Biochemist: The site on this DUF4286 family protein, a bacterial target, combines helices and strands, with nonpolar side chains lying among acids and bases. How does a nanobody cover the greasy parts while satisfying the polar ones?

The target: MLVYSVTASVVKEVAPEWLHWMQRTHIPEVMATGFFTDYTLHRLVQPVVDPERVTFNIHYRCASMGELARYRKEAAPALQQAHQQRYGERVLAFRSILSEL

The starting nanobody: QVQLVESGGGLVQAGGSLRLSCAASGRTSGMLVMGWFRQAPGKEREFVAVVRVGDGSTDYAHSVKGRFTISRDNAKNTVYLQMNSLKPEDTAVYYCAVLKVFGRGRGRYYWGQGTQVTVSS

The two are predicted to dock like this:
């Protein structure tokens, strides 16, 4: 199994609203694409990298690199555009691909 | 855990209609999204339609928009897929799925065993 890891640095003033939107709207839409079997969502508690921002991580589990490549080509652009249009520079994201050992 | 039982599959001529049902039972707390996916022979499983438990909003795959309608009976934890104007390309095993959430930070899909839909030309 692979883990598509999205780490988001969110301006603290919008973090509560962003988290609500993520849980009610964005994460369900990502999951509805059918490429991922499950997700976890965590808030970074320590270290405090920037006191003006809150850091979150979402792990989406996927069966293969082939499935993940299809997600990133076919579904991800529209989902990322919707996120970018809503939050712009107030949310900065880092994406990585992990393999479960 | 949650258990999903599909029904309503079968053989139908192109242009025809079928209605699929999926009943959720067992551990049904935390269901956020219910829906349908399908898998044709030699293909990856693909999204068909979902309905959100909270507000009833829906989403559809582009290939089925206007032909398929998803609906839910809240009282019975049952989701339906009305499939109209069926095409041979709709031939697949149709799986019921629910996205369950656990607390505020985890979610997982659970799957039924599937029901066969075959559309003859």
């Amino acid at each position: 199994m692979l883990v598509y890891s999205v780490t988001a640095s969110v301006v603290k003033e919008v973090a509560p609203e962003w988290l609500h939107w993520m849980q009610r709207t964005h994460i369900p839409e990502v999951m509805a694409t059918g490429f991922f079997t499950d997700y976890t969502l965590h808030r970074l508690v320590q270290p405090v990298v920037d006191p003006e921002r809150v850091t979150f991580n979402i792990h989406y589990r996927c069966a293969s690199m082939g499935e993940l490549a299809r997600y990133r080509k076919e579904a991800a652009p529209a989902l990322q555009q919707a996120h970018q249009q809503r939050y712009g520079e107030r949310v900065l994201a880092f994406r990585s691909i992990l393999s479960e050992l | 855990q949650v258990q999903l039982v599909e029904s309503g599959g079968g053989l139908v001529q192109a242009g025809g209609s079928l209605r699929l049902s999926c009943a959720a039972s067992g551990r049904t707390s935390g269901m956020l999204v219910m829906g349908w996916f399908r898998q044709a022979p030699g293909k990856e499983r693909e999204f068909v339609a979902v309905v959100r438990v909270g507000d009833g909003s829906t989403d559809y795959a582009h290939s089925v928009k206007g032909r398929f309608t998803i609906s839910r009976d809240n009282a019975k934890n049952t989701v339906y897929l009305q499939m109209n104007s069926l095409k041979p390309e709709d031939t697949a095993v149709y799986y019921c799925a629910v996205l369950k959430v656990f607390g505020r930070g985890r979610g997982r899909y659970y799957w039924g065993q599937g029901t066969q839909v075959t559309v003859s030309s």

Structural biologist: It begins with CDR3 running along a target strand, while CDR2 and the framework face the helices and a loop. Numbering is sequential along each chain, without an antibody scheme. All structures and outcomes here are computed, not measured. Each variant is compared with the parent sequence, the best design so far.

Biochemist: The nanobody's G107, in CDR3, hydrogen-bonds backbone to backbone with target Y39. What does G107→E do to binding?

Structural biologist: Predicted binding is severely impaired. The variant has no reliable placement on the target. There may be no room for a side chain where the backbones meet.

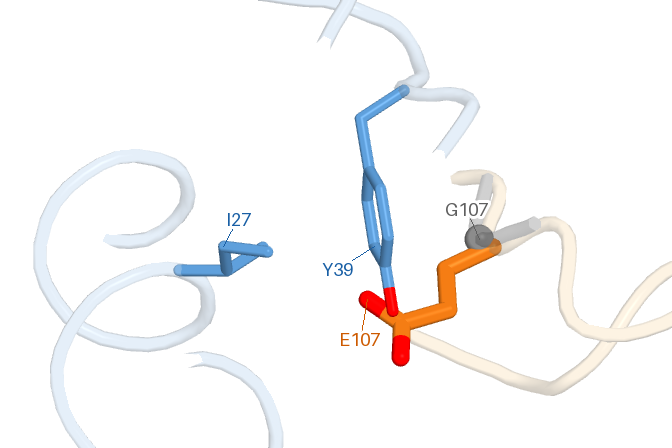
G107→E on the parent's pose near target I27 and Y39, with the old side chain gray, the new one orange and target residues blue. Only one of the repeated predictions is pictured each time, with dashes for its possible hydrogen bonds; the discussion ignores those that don't recur across predictions.

Biochemist: D55 in CDR2 grazes target R24. R108 in CDR3 rests against target D38 and forms a salt bridge with it, though near the like-charged target R61. Does D55→Y + R108→N preserve, improve or reduce binding?

Structural biologist: It greatly reduces predicted binding, and the pose becomes uncertain. Losing the salt bridge could matter, but this variant cannot separate the replacements.

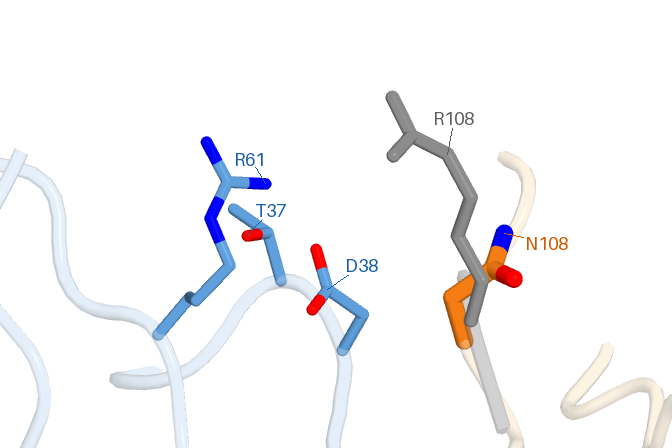
R108→N with target T37, D38 and R61.

Biochemist: R52 in CDR2 only brushes target R24, T25, P28 and E29. Is R52→S an improvement?

Structural biologist: No, the prediction is a large step backward, with no dependable pose. Such light contacts hardly explain that, though a positive charge near target E29 may help.

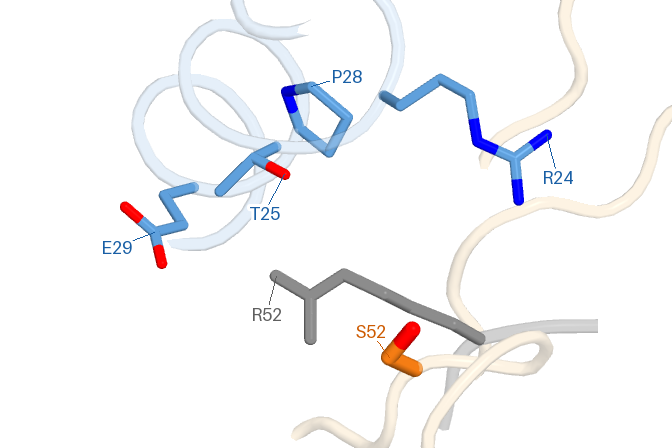
R52→S with target R24, T25, P28 and E29.

Biochemist: How would you categorise G107→P, at the glycine paired with target Y39?

Structural biologist: As strongly affinity-reducing, in the model. No convincing complex emerges. Proline lacks an amide hydrogen and restricts the backbone, but like glutamate it also adds bulk, which may be the shared problem.

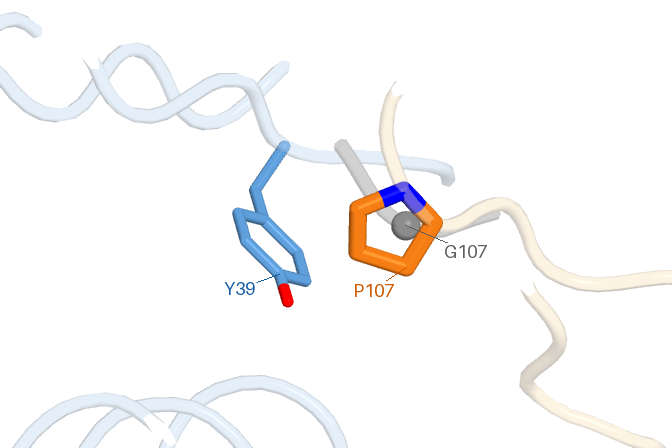
G107→P on the parent's pose, with target Y39.

Biochemist: R52 skims the target helix around P28. After R52→V, does the nanobody bind more or less avidly?

Structural biologist: Less avidly, the prediction suggests. Valine makes no consistent target contact. The nanobody's R108 loses its salt bridge to target D38, although its proximity to target R61 also goes, as does that of nanobody D59 to target E29. Both serine and valine lack arginine's reach and charge, which may help seat the binder.

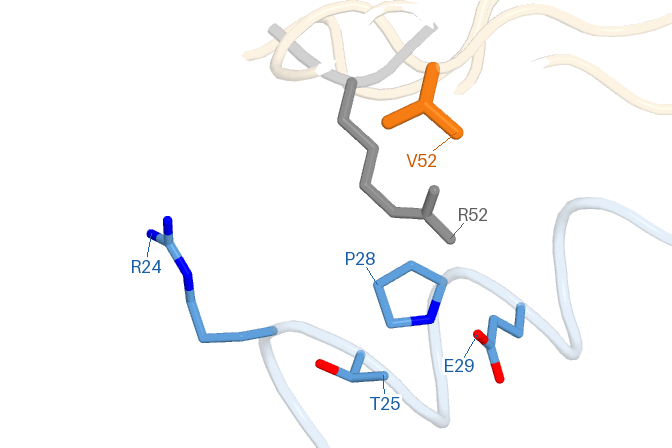
R52→V with target R24, T25, P28 and E29.

Biochemist: R106 in CDR3 lies against target T40, and R108 pairs with target D38. What is the outcome of R106→F + R108→N?

Structural biologist: Computed binding is badly impaired, and the nanobody finds no settled position. The loop gives up positive charge at both places, but neither replacement can be blamed individually.

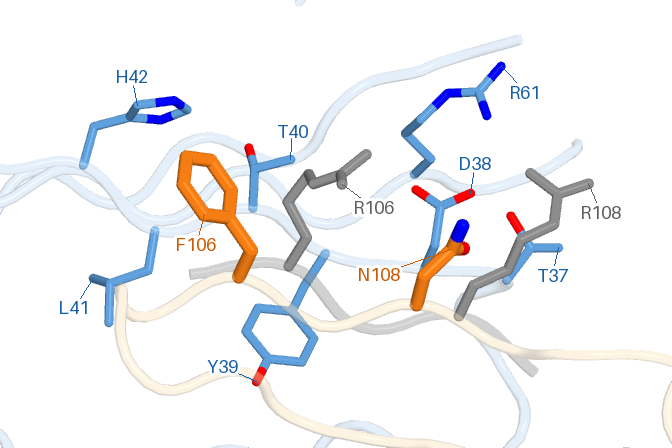
R106→F + R108→N with target T37 through H42 and R61.

Biochemist: R108 sits between target D38 and R61. Is binding preserved, improved or reduced by R108→D?

Structural biologist: Sharply reduced, as modelled, with no trustworthy pose. Aspartate might have suited target R61, but it is short and puts an acid beside target D38. I infer that D38 is the neighbour that matters more.

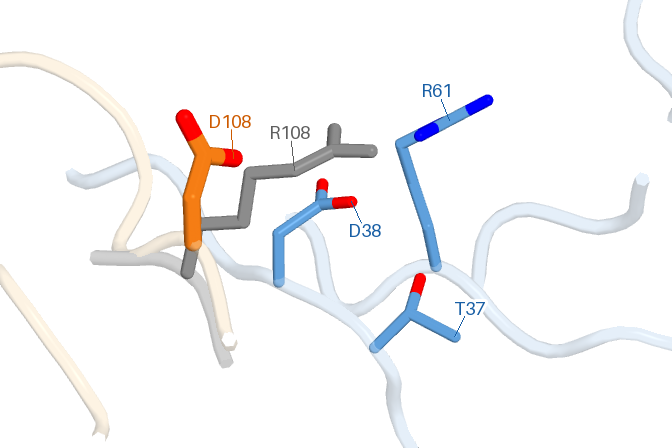
R108→D on the parent's pose, with target T37, D38 and R61.

Biochemist: Does G107→I, opposite the backbone of target Y39, improve on the parent sequence?

Structural biologist: No, it is predicted to be a major setback, and the docking is unreliable. A nonpolar side chain fares like an acidic one, which points to space or backbone shape more than charge.

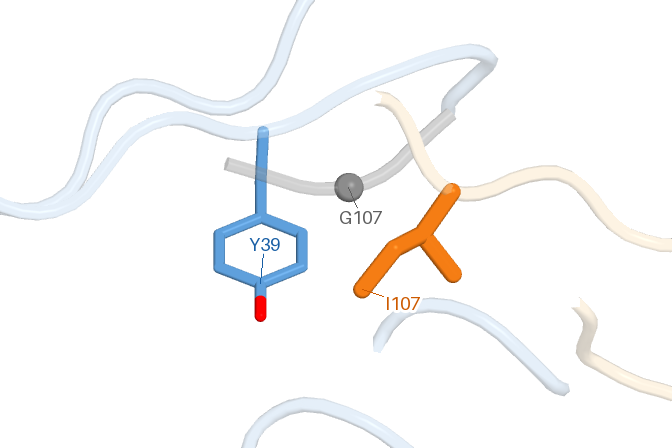
G107→I with target Y39.

Biochemist: R106 contacts target T40. Y109, also in CDR3, leans on target M31, hydrogen-bonds to its backbone, and pairs main chains with target T37. Where does R106→V + Y109→I fall?

Structural biologist: It is predicted to be strongly affinity-enhancing, and becomes the parent sequence. I109 keeps the M31 contact and T37 pairing without the tyrosine's hydrogen bond, while V106 just skims target Y39 and T40. Framework F37 gains contact with target T33, framework F47 leaves target A32, and nanobody D59 is no longer close to target E29. Isoleucine may fit against the methionine better, but this variant alone cannot assign the credit.

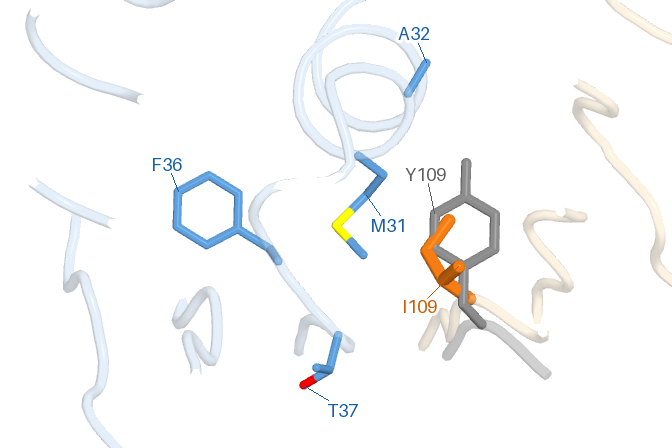
Y109→I with target M31, A32, F36 and T37.

Biochemist: In this parent, CDR3's L99 nestles against target P28 and M31. Does L99→Y bind more or less avidly?

Structural biologist: Far less avidly, according to the model, which cannot place it with confidence. Tyrosine is probably too large or too polar for a spot that suits leucine.

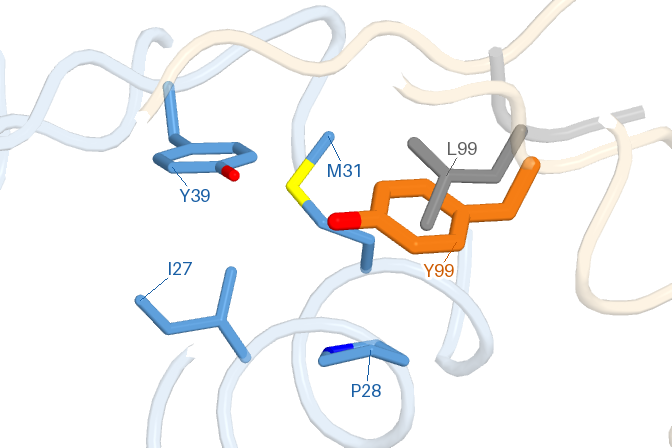
L99→Y with target I27, P28, M31 and Y39.

Biochemist: R104 in CDR3 now has only marginal contact with target Q23 and L41. Characterise R104→A.

Structural biologist: Binding is expected to be heavily impaired. Yet A104 makes a backbone hydrogen bond to target Q23, and nanobody R108 is no longer near target R61. These contacts do not explain the loss.

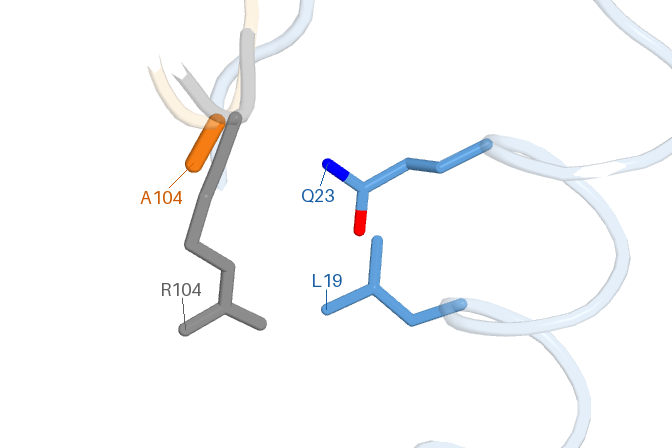
R104→A with target L19 and Q23.

Biochemist: L99 covers target P28 and M31, and G107 pairs with target Y39. What happens to binding with L99→P + G107→T?

Structural biologist: It is much reduced in the prediction, and no clear pose remains. Proline could distort the base of the loop and threonine could crowd the strand, but their effects are entangled here.

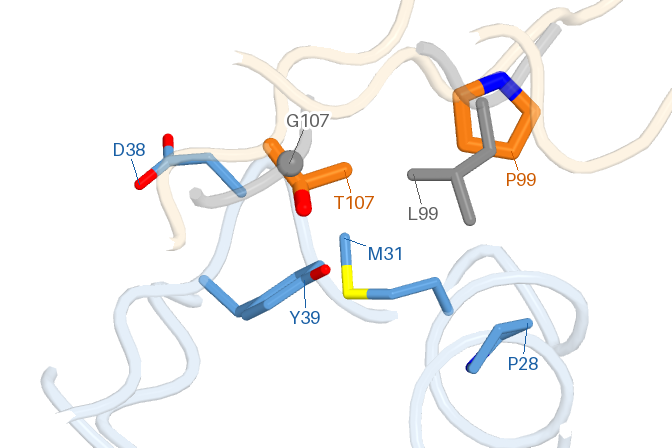
L99→P + G107→T on the parent's pose, with target P28, M31, D38 and Y39.

Biochemist: R108 still lies against target D38 and near target R61, now without the salt bridge. Is R108→P a step forward?

Structural biologist: No, a long step backward by prediction, with the placement in doubt. Like aspartate, proline removes a long, positive side chain from beside D38. It may also disturb the neighbouring backbone pairing.

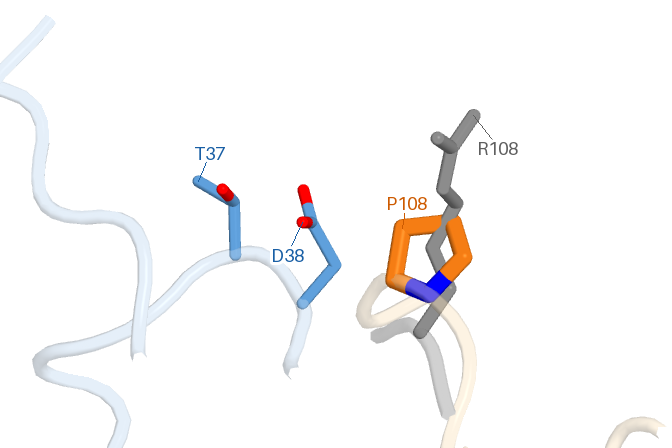
R108→P on the parent's pose, with target T37 and D38.

Biochemist: V106 makes only glancing contact with target Y39 and T40. How do you classify V106→T?

Structural biologist: As affinity-enhancing in the model, so it is carried forward. Threonine touches the same residues just as lightly, leaving the gain unexplained by contacts. A polar group may suit this position better than valine's similarly shaped hydrocarbon.

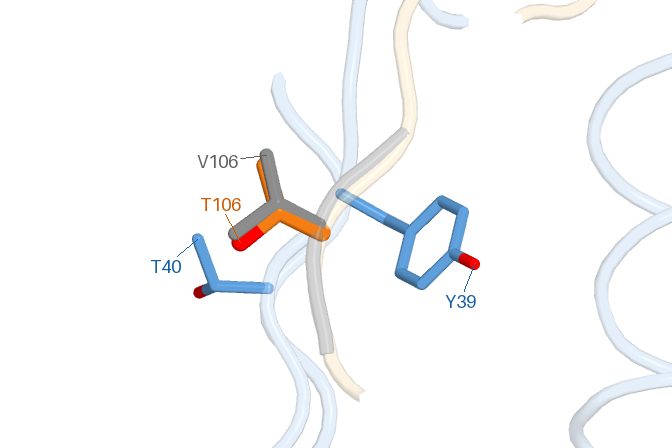
V106→T with target Y39 and T40.

Biochemist: G105 in CDR3 forms a main-chain hydrogen bond with target L41. More or less avid after G105→D?

Structural biologist: Much less avid, it seems from the prediction. The bond to L41 survives, so that contact gives no explanation. Perhaps the loop needs glycine's conformational freedom, or tolerates an acid poorly.

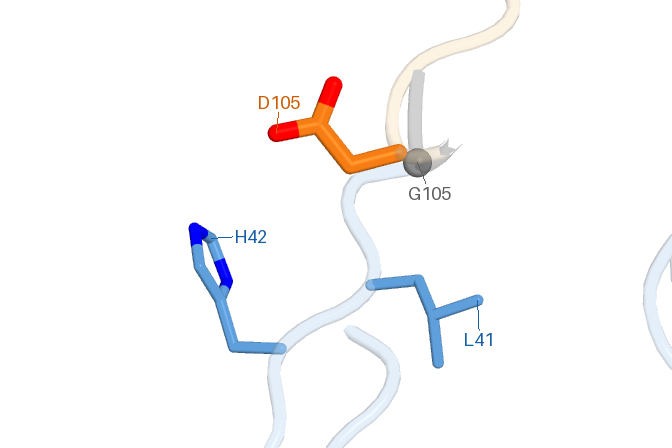
G105→D with target L41 and H42.

Biochemist: What about R108→N alone, replacing the arginine that lies against target D38 and near target R61?

Structural biologist: Modelled binding is severely impaired, without a credible pose. This replacement could therefore have been enough to sink the earlier pairs containing it, although their parent differed. Asparagine, aspartate and proline all lack the length and positive charge that seem to suit D38.

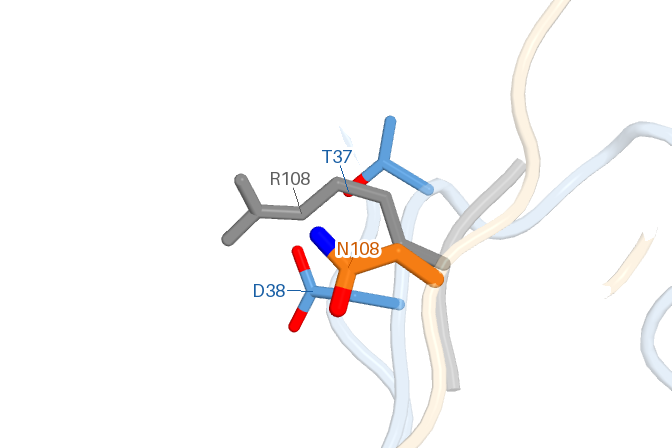
R108→N with target T37 and D38.

Biochemist: T106 lightly touches target Y39 and T40. Does T106→R, restoring the original residue, preserve, improve or reduce binding?

Structural biologist: Predicted binding improves, and this becomes the parent sequence. Arginine again lies against target T40, probably helped by its reach. With I109 present, the order is arginine, threonine, then valine, so the earlier gain evidently came from Y109→I despite the accompanying valine.

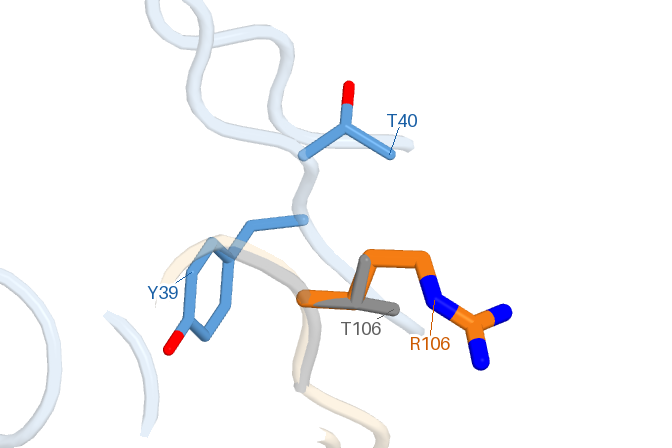
T106→R with target Y39 and T40.

Biochemist: V33 in CDR1 grazes target P28, while I109 contacts target M31 and pairs with target T37. Is V33→F + I109→V an improvement?

Structural biologist: No, it is predicted to be roughly equal, and the parent sequence stays. F33 reaches target M31 and A32, and V109 keeps isoleucine's contacts. Nanobody R52 trades a salt bridge with target E29 for a hydrogen bond to the backbone of target R24, and framework R45 loses its bond to the backbone of target G34. Gains and losses may cancel.

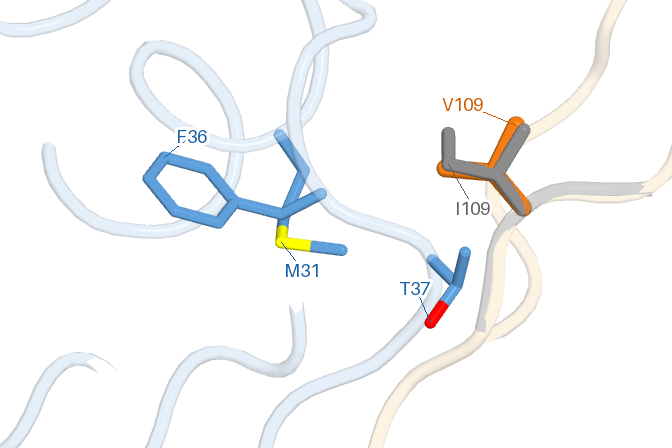
I109→V with target M31, F36 and T37.

Biochemist: And how would you categorise G107→T alone, at the backbone link to target Y39?

Structural biologist: Strongly affinity-reducing, as computed, with no secure pose. Acidic, cyclic, nonpolar and small polar replacements all fare alike, suggesting that this position needs the absence of a side chain.

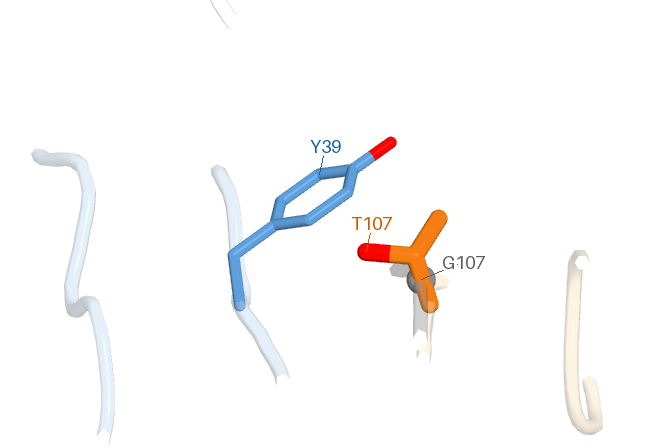
G107→T on the parent's pose, with target Y39.

Biochemist: Which design comes out best overall?

Structural biologist: The one that differs from the start only by Y109→I. Its predicted binding is far better, and its modelled interface is confident.

Its sequence: QVQLVESGGGLVQAGGSLRLSCAASGRTSGMLVMGWFRQAPGKEREFVAVVRVGDGSTDYAHSVKGRFTISRDNAKNTVYLQMNSLKPEDTAVYYCAVLKVFGRGRGRIYWGQGTQVTVSS

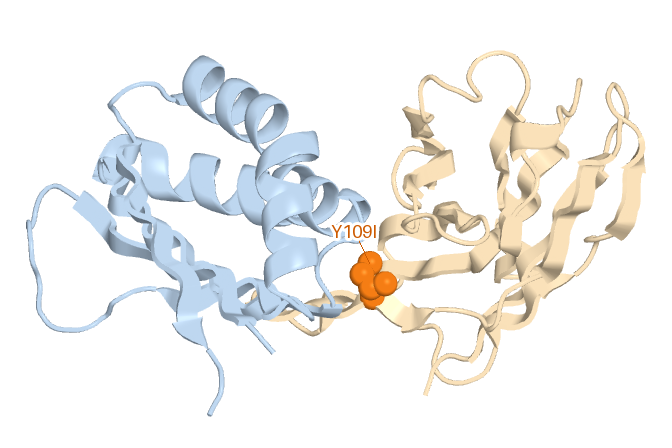
The final complex, with the target pale blue, the nanobody pale orange and the side chain that differs from the start as orange spheres.

Biochemist: What does this target want from a binder?

Structural biologist: The predictions favor a CDR3 that pairs backbones with the target strand: G105 with L41, G107 with Y39, and I109 with T37. Between those positions they favor arginines, R106 against target T40 and R108 against target D38. At the target helix they favor medium-sized aliphatic side chains, with L99 on P28 and M31, and I109 on M31. Valine at 109 appears tolerable, though it is seen only alongside F33.

They also favor keeping the nanobody's R52, which forms a salt bridge with target E29 in the best design, and R104, whose value the contacts leave unexplained. Nanobody L32 against target P28, and framework F37, E44 and R45 around target T33, G34 and R70, complete the interface but are never varied.

The changes to avoid, by these predictions, are side chains at the binder's 107, an acid at 105, tyrosine at 99 or 109, and shorter replacements for the arginines at 52, 104, 106 and 108.